# Side-chain replacements in a minibinder against a bacterial NYN domain-containing protein

Target, the NYN domain-containing protein: MARFFPRVNKEAVPSMVFVDGENLAVRYGNLLRSKSESAPTHVIYEPGVYVWSTGLNNICYWNGVIRRHYYTSVGGDAAKITETIDMLKAAGIQAPNVFKKTKNKGSKRVDISLATDMLTHAARKNYEIAVLVAGDEDYVPLVEAVKGEGRRVVLWFVSDGLSPSLKRAADFFAPLDEVLLSPNIDPGWK

Starting minibinder, 83 residues: MKRRKKVSEKEFNQNLNMILFTIAMDGYIEKVEEIKSVLKALSKEDKQELDDAFYEVRGTLSEAEGREKLYDKIEEFVEKSKR

The site centered on a hydrophobic patch formed by target strand residues Ile129, Val131, Val154, Trp156 and Phe172, together with helix residues Ile59 and Trp62. Binder helix 1 lay across it, while helices 2 and 4 met the target's N-terminal loop at Phe4 and Phe5.

All structures and changes in binding were computed, not measured. Each round began from the template, the best design up to that point.

## Round 1: Ala24Glu, Glu30Arg, Arg67Tyr

Taken together, Ala24Glu, Glu30Arg and Arg67Tyr appeared to strongly disfavor predicted binding. The variant could not be placed reliably on the target. In the template, binder Ala24 rested against target Phe172, Glu30 paired with target Arg152, and Arg67 only grazed the site. A charge crowded against an aromatic ring and repulsion between arginines were both plausible causes. The starting design remained the template.

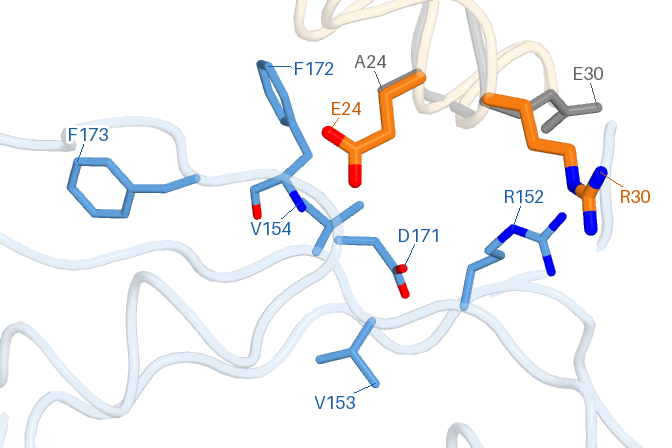
Ala24Glu and Glu30Arg overlaid on the template's pose, with old side chains gray, new ones orange and target residues, including Arg152 and Phe172, blue. These views use one predicted model apiece and draw its polar contacts as dashes; some don't hold up in repeat predictions, and the text doesn't count them.

## Round 2: Glu30Tyr, Arg58Lys, Glu68Asp

The Glu30Tyr, Arg58Lys and Glu68Asp variant was predicted to be affinity-reducing and was set aside. Binder positions 30 and 58 lost their salt bridges to target Arg152 and Asp186, respectively. New bridges, from binder Asp68 to target Arg7 and binder Asp26 to target Lys10, apparently did not compensate.

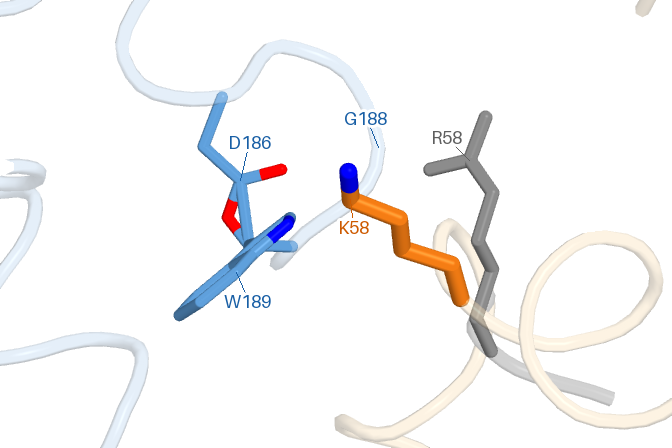
Arg58Lys beside target Asp186, Gly188 and Trp189.

## Round 3: Gln14Asn, Met25Ser

The computed effect of Gln14Asn and Met25Ser on binding was highly detrimental, and no dependable pose emerged. In helix 1 of the template, Gln14 touched target Glu178, and Met25 reached target Asn63, Ile129, Val131 and Val154. A small, polar serine would probably leave that largely hydrophobic pocket unfilled, although its effect was not isolated.

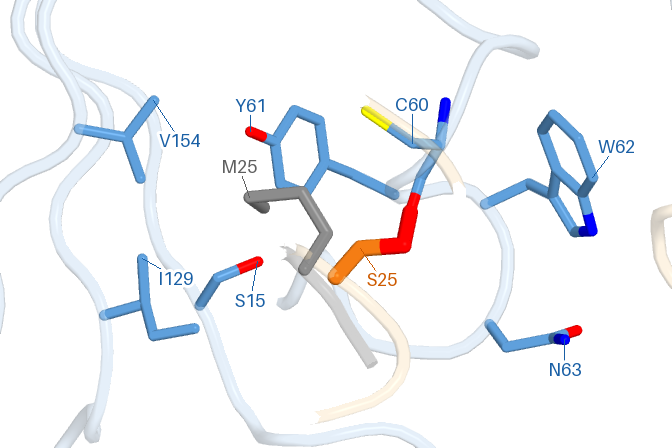
Met25Ser among target Asn63, Ile129 and Val154.

## Round 4: Met25Phe, Tyr28Phe

What Met25Phe and Tyr28Phe did was reduce predicted binding. Binder Phe25 kept the methionine's partners and added target Cys60, Trp62 and Trp156. In the following binder loop, Phe28 stayed against target Phe5 but lost the contact with Pro6 and the hydrogen bond to the Arg7 backbone. Either the missing hydroxyl or a rigid ring in place of flexible methionine could have outweighed the added packing.

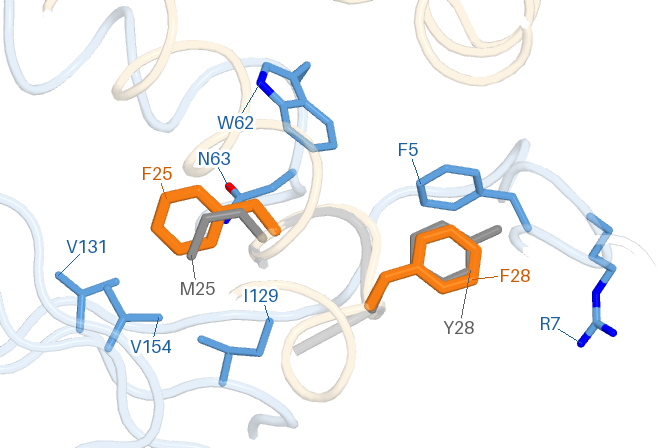
Met25Phe and Tyr28Phe with target Phe5, Arg7, Trp62 and Val154.

## Round 5: Ile23Met, Glu30Arg, Lys31Pro, Glu68Lys

As a group, Ile23Met, Glu30Arg, Lys31Pro and Glu68Lys appeared to disfavor modelled binding heavily. With the pose uncertain, only the old contacts offered clues. Binder Ile23 had touched target Phe5, Glu68 had touched target Val8, and Lys31 had hydrogen-bonded to the backbone of target Phe4. Proline, which cannot donate a hydrogen bond, may have loosened that hold, while binder Arg30 would again face target Arg152.

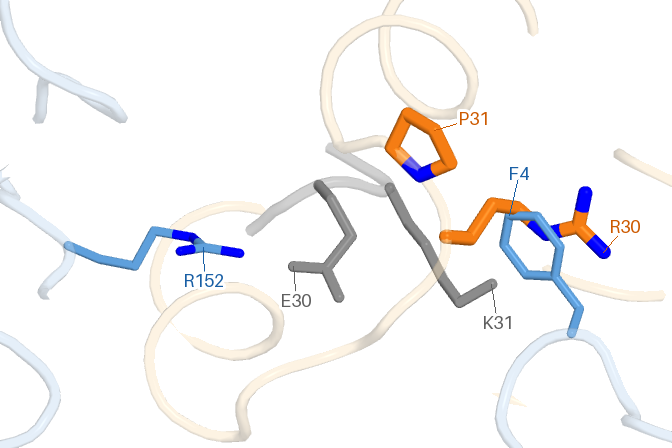
Lys31Pro and Glu30Arg overlaid on the template's pose, near target Phe4 and Arg152.

## Round 6: Val32Ala, Arg58Met, Glu63Pro

For the modelled complex, Val32Ala, Arg58Met and Glu63Pro made an affinity-enhancing change, and this variant became the template. The pose shifted. Binder position 58, in helix 3, traded its salt bridge with target Asp186 for packing against target Trp62 and Trp189. Binder Pro63, in helix 4, also met Trp62, where glutamate had found no steady partner, and binder Ala32 stayed on target Phe172. Covering the tryptophans with nonpolar side chains was a likely source of the gain.

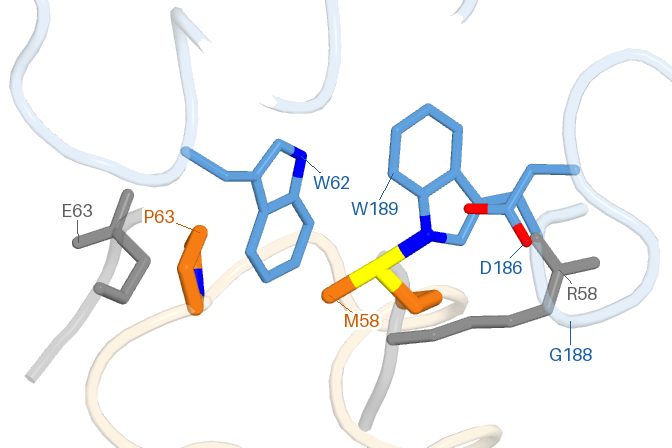
Arg58Met and Glu63Pro near target Trp62, Asp186 and Trp189, with the old binder overlaid on the new pose.

## Round 7: Ala24Leu, Glu34Gln, Glu68Asn

The predicted effect of Ala24Leu, Glu34Gln and Glu68Asn on binding was severely detrimental, leaving no trustworthy pose. Binder Glu34 had lain against target Phe4, and Glu68 had formed a salt bridge with target Arg7 that neutral asparagine could not keep. Both a charged and a nonpolar replacement of binder Ala24 had now accompanied large losses, suggesting limited room beside target Phe172.

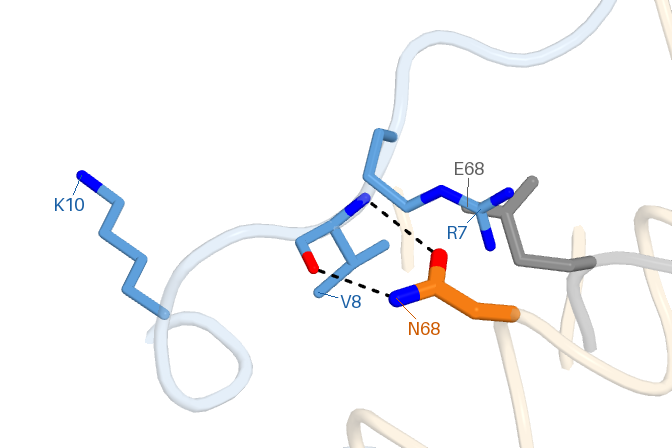
Glu68Asn near target Arg7, Val8 and Lys10.

## Round 8: Gln14Met, Asp26Val

What Gln14Met and Asp26Val did was sharply reduce computed binding. Binder Met14 kept target Glu178 and added Val179, while binder Val26 settled against target Ala12, where aspartate had only brushed Val13. Elsewhere, binder Met58, Arg67 and Glu68 lost contacts with target Trp189, Asn63 and Arg7, respectively. Those indirect losses may have mattered more than the local gains.

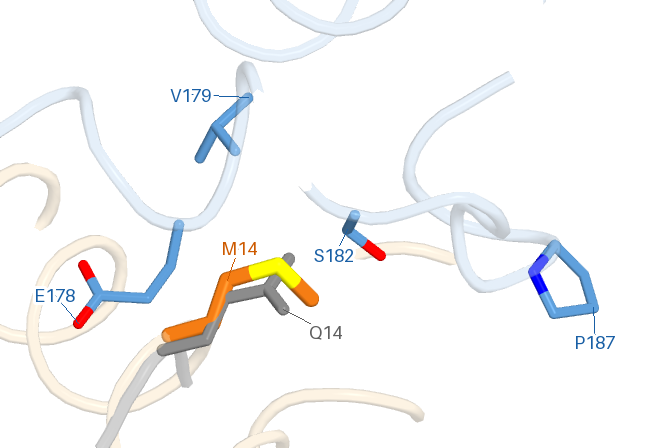
Gln14Met beside target Glu178 and Val179.

## Round 9: Tyr28Val, Tyr55Phe, Ile74Val

Taken together, Tyr28Val, Tyr55Phe and Ile74Val appeared to greatly disfavor predicted binding. Binder Tyr28 and Tyr55 had hydrogen-bonded to the target backbone at Pro6 and Lys190. Their replacements still packed against the target but made neither bond, and binder Val74 kept the contact with target Phe5. The missing hydroxyls offered the simplest explanation.

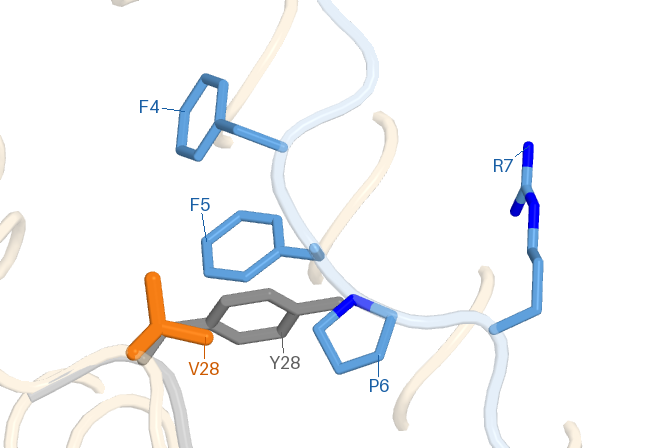
Tyr28Val beside target Phe5, Pro6 and Arg7.

## Round 10: Leu20Thr, Asp26Phe, Thr60Ile

The Leu20Thr, Asp26Phe and Thr60Ile variant was computed to be affinity-reducing. Binder positions 20 and 60 had little or no target contact before or after. Binder Phe26 spread across target Lys10, Glu11 and Ala12, while binder Arg67 exchanged hydrogen bonds with target Trp62 and Asn63 for one to the Lys10 backbone. The bulky ring may have disturbed the polar contacts around this target loop.

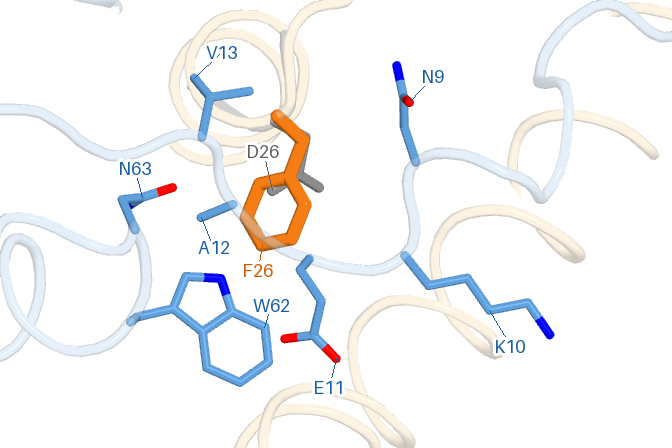
Asp26Phe beside target Lys10, Glu11 and Ala12.

## Round 11: Met18Leu, Lys31Gln, Glu34Pro

The predicted effect of Met18Leu, Lys31Gln and Glu34Pro on binding was about neutral, so the template stood. Binder Gln31 preserved lysine's packing and its hydrogen bond to the backbone of target Phe4, suggesting that the charge was dispensable. Binder Leu18 kept target Ile59 but lost Val179 and Trp189, and binder position 34 left target Phe4. A new bond from binder Glu75 to the Phe4 backbone may have offset these losses.

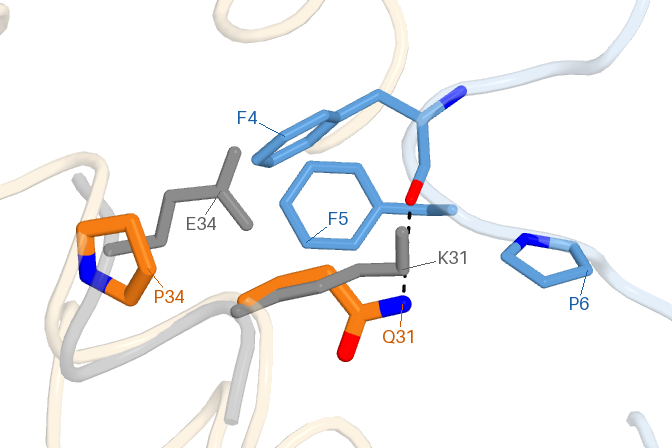
Lys31Gln and Glu34Pro near target Phe4, Phe5 and Pro6.

## Round 12: Glu30Asp, Ala32His, Pro63Asn, Glu68Asp

What Glu30Asp, Ala32His, Pro63Asn and Glu68Asp did was greatly reduce modelled binding. Binder Asp30 and Asp68 kept their charge but lost the salt bridges to target Arg152 and Arg7, presumably for lack of reach. Binder His32 remained on target Phe172. Target Trp62 lost its packing with binder positions 57, 58 and 63, consistent with a benefit from covering that ring.

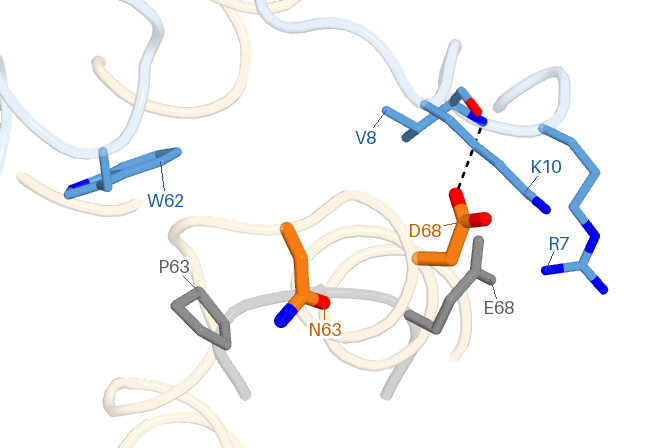
Glu68Asp and Pro63Asn near target Arg7 and Trp62.

## Round 13: Lys10Arg, Gln14Met, Lys36Arg, Tyr71Leu

In combination, Lys10Arg, Gln14Met, Lys36Arg and Tyr71Leu appeared to favor predicted binding, and all entered the template. Neither lysine had held a steady contact. Binder Arg10 formed a salt bridge with target Glu37 and lay along Glu178 and Leu181, while binder Arg36 hydrogen-bonded to the backbone of target Phe173. Arginine's reach and multiple donors probably helped. Binder Met14 added target Val179 and Trp189, and binder Leu71 kept tyrosine's partners, target Phe5 and Arg7.

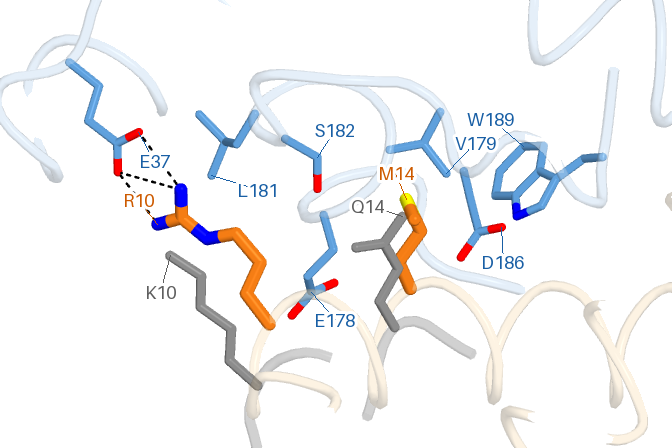
Gln14Met and Lys10Arg with target Glu37, Glu178, Val179 and Trp189.

## Round 14: Met14Gln, Ile29Ser

For the modelled complex, Met14Gln with Ile29Ser was roughly affinity-neutral and was not adopted. Binder Gln14 retained target Glu178 and Val179 and exchanged Trp189 for Ile185. Binder Ser29 gave up isoleucine's packing against target Arg152 and Asp171, and binder Glu30 lost its salt bridge to Arg152. Neither that bridge nor methionine at position 14 therefore seemed essential, which pointed toward Asp26Val as the problem in round 8.

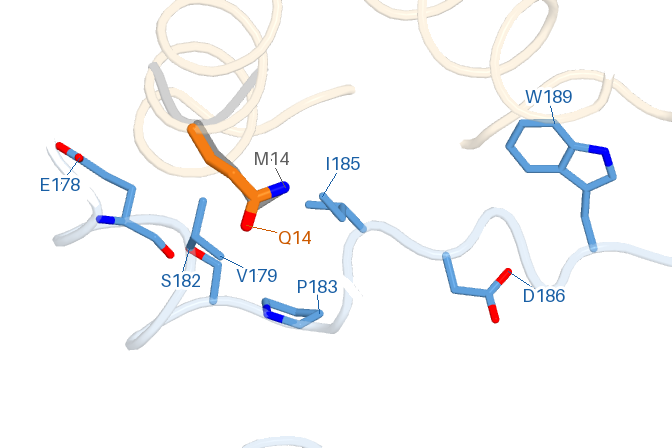
Met14Gln among target Glu178, Val179, Ile185 and Trp189.

## Round 15: Asn13Leu, Asn17Ser

The computed effect of Asn13Leu and Asn17Ser on binding was favorable, and both helix 1 replacements were carried forward. Binder Leu13 lay against target Glu178, as asparagine had. Binder Ser17 stayed on target Pro175 and added a hydrogen bond to its backbone, perhaps because the short side chain placed a donor at a suitable distance. Nearby, binder Asn15 bonded to target Asp186 and Met18 reached target Trp156, suggesting a better-seated helix.

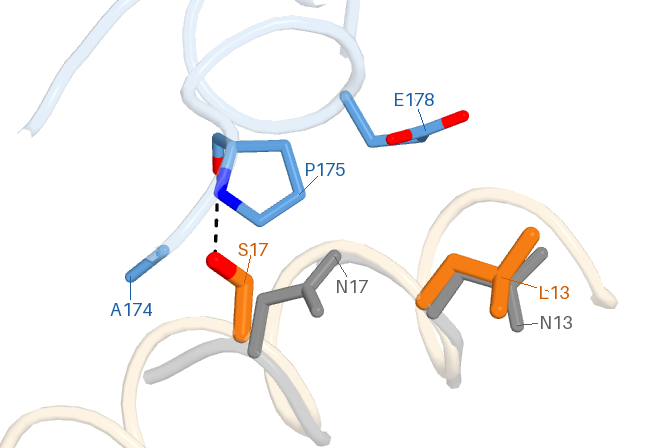
Asn17Ser and Asn13Leu beside target Ala174, Pro175 and Glu178.

## Round 16: Asp26Val, Ile35Ala, Val57Ala

What Asp26Val, Ile35Ala and Val57Ala did was cut predicted binding steeply, with no reliable placement on the target. Binder Asp26 had made a backbone hydrogen bond to target Lys10, while Ile35 and Val57 had covered target Phe4 and Trp62. The alanines probably reduced that cover, and branched valine may have strained the end of helix 1.

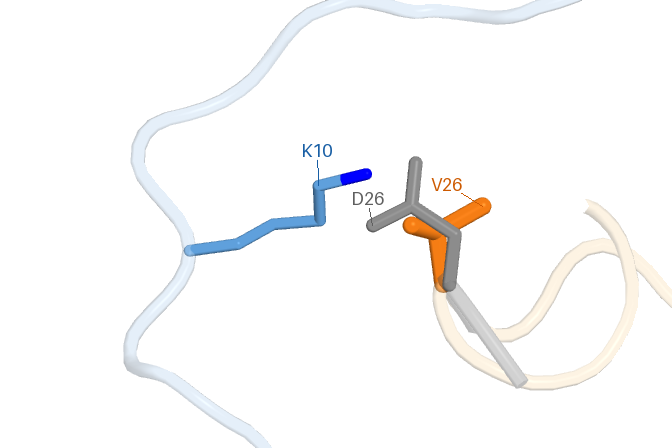
Asp26Val overlaid on the template's pose, beside target Lys10.

## Round 17: Met14Gln, Ser17Gly, Tyr28Phe

Taken together, Met14Gln, Ser17Gly and Tyr28Phe appeared to strongly disfavor computed binding. Binder Gln14 left target Trp189 but hydrogen-bonded to Ser182 and Asn184. Binder Gly17 lost the bond to target Pro175, and Phe28 lost those to target Pro6 and Lys10. Since Met14Gln had been tolerated earlier, the two missing hydroxyls were likelier causes, possibly compounded by glycine's tendency to destabilize helices.

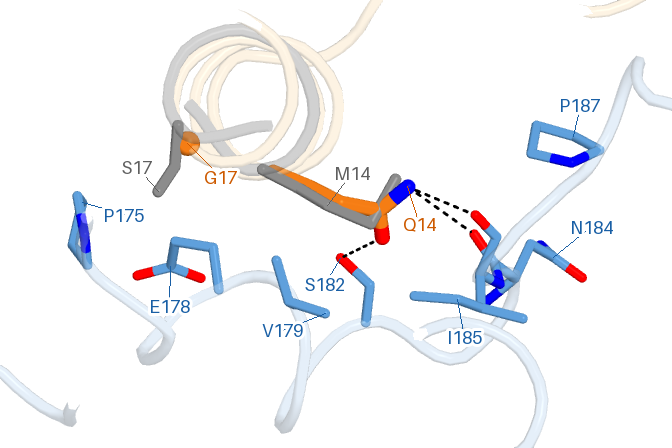
Met14Gln and Ser17Gly near target Pro175, Glu178, Ser182 and Asn184.

## Round 18: Arg10Leu, Phe21Leu, Glu75Gln

The Arg10Leu, Phe21Leu and Glu75Gln variant was predicted to be strongly affinity-reducing. Binder Phe21 had spanned target Ile59, Asn63, Val131, Val154 and Trp156, whereas leucine reached only Trp156 and Ala174. Binder Leu10 lost the salt bridge to target Glu37, and Gln75 lost those to target Arg3 and Arg7. An underfilled central patch and the missing charge pairs could each have contributed.

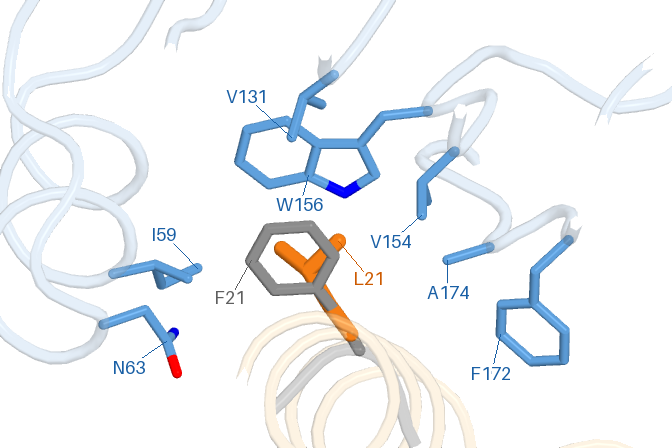
Phe21Leu among target Ile59, Val131, Val154, Trp156 and Ala174.

## The resulting design

The best design came from round 15 and was predicted to bind far better than the start. It carried Lys10Arg, Asn13Leu, Gln14Met, Asn17Ser, Val32Ala, Lys36Arg, Arg58Met, Glu63Pro and Tyr71Leu, and its interface was modelled with confidence.

Final sequence: MKRRKKVSEREFLMNLSMILFTIAMDGYIEKAEEIRSVLKALSKEDKQELDDAFYEVMGTLSPAEGREKLLDKIEEFVEKSKR

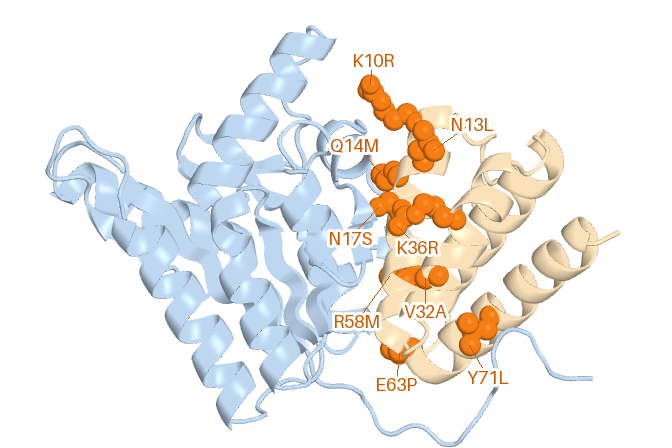
The whole final complex, with the target pale blue, the binder pale orange and side chains that differ from the start as orange spheres.

## What this target wants from a binder

Because replacements always came in groups, the preferences at single positions remained inferences. The predictions favored a hydrophobic center, with binder Phe21 and Met25 on the target's strands and a small Ala24 beside target Phe172. They also favored nonpolar cover for target Trp62 from binder Val57, Met58 and Pro63.

Around that center, they favored polar side chains of suitable length. Binder Ser17, Tyr28 and Arg36 bonded to the target backbone, binder Arg10 paired with target Glu37, and binder Glu68 and Glu75 faced the arginines of the target's N-terminal loop. Binder positions 14, 18, 29, 31 and 34 tolerated some change.

The predictions argued against enlarging binder Ala24, shrinking Phe21 or Met25, making Asp26 hydrophobic, removing the Tyr28 hydroxyl, and shortening or reversing the charge of Glu30 and Glu68. Extra packing alone did not ensure better predicted binding, particularly where hydrogen bonds to the target backbone were lost alongside it.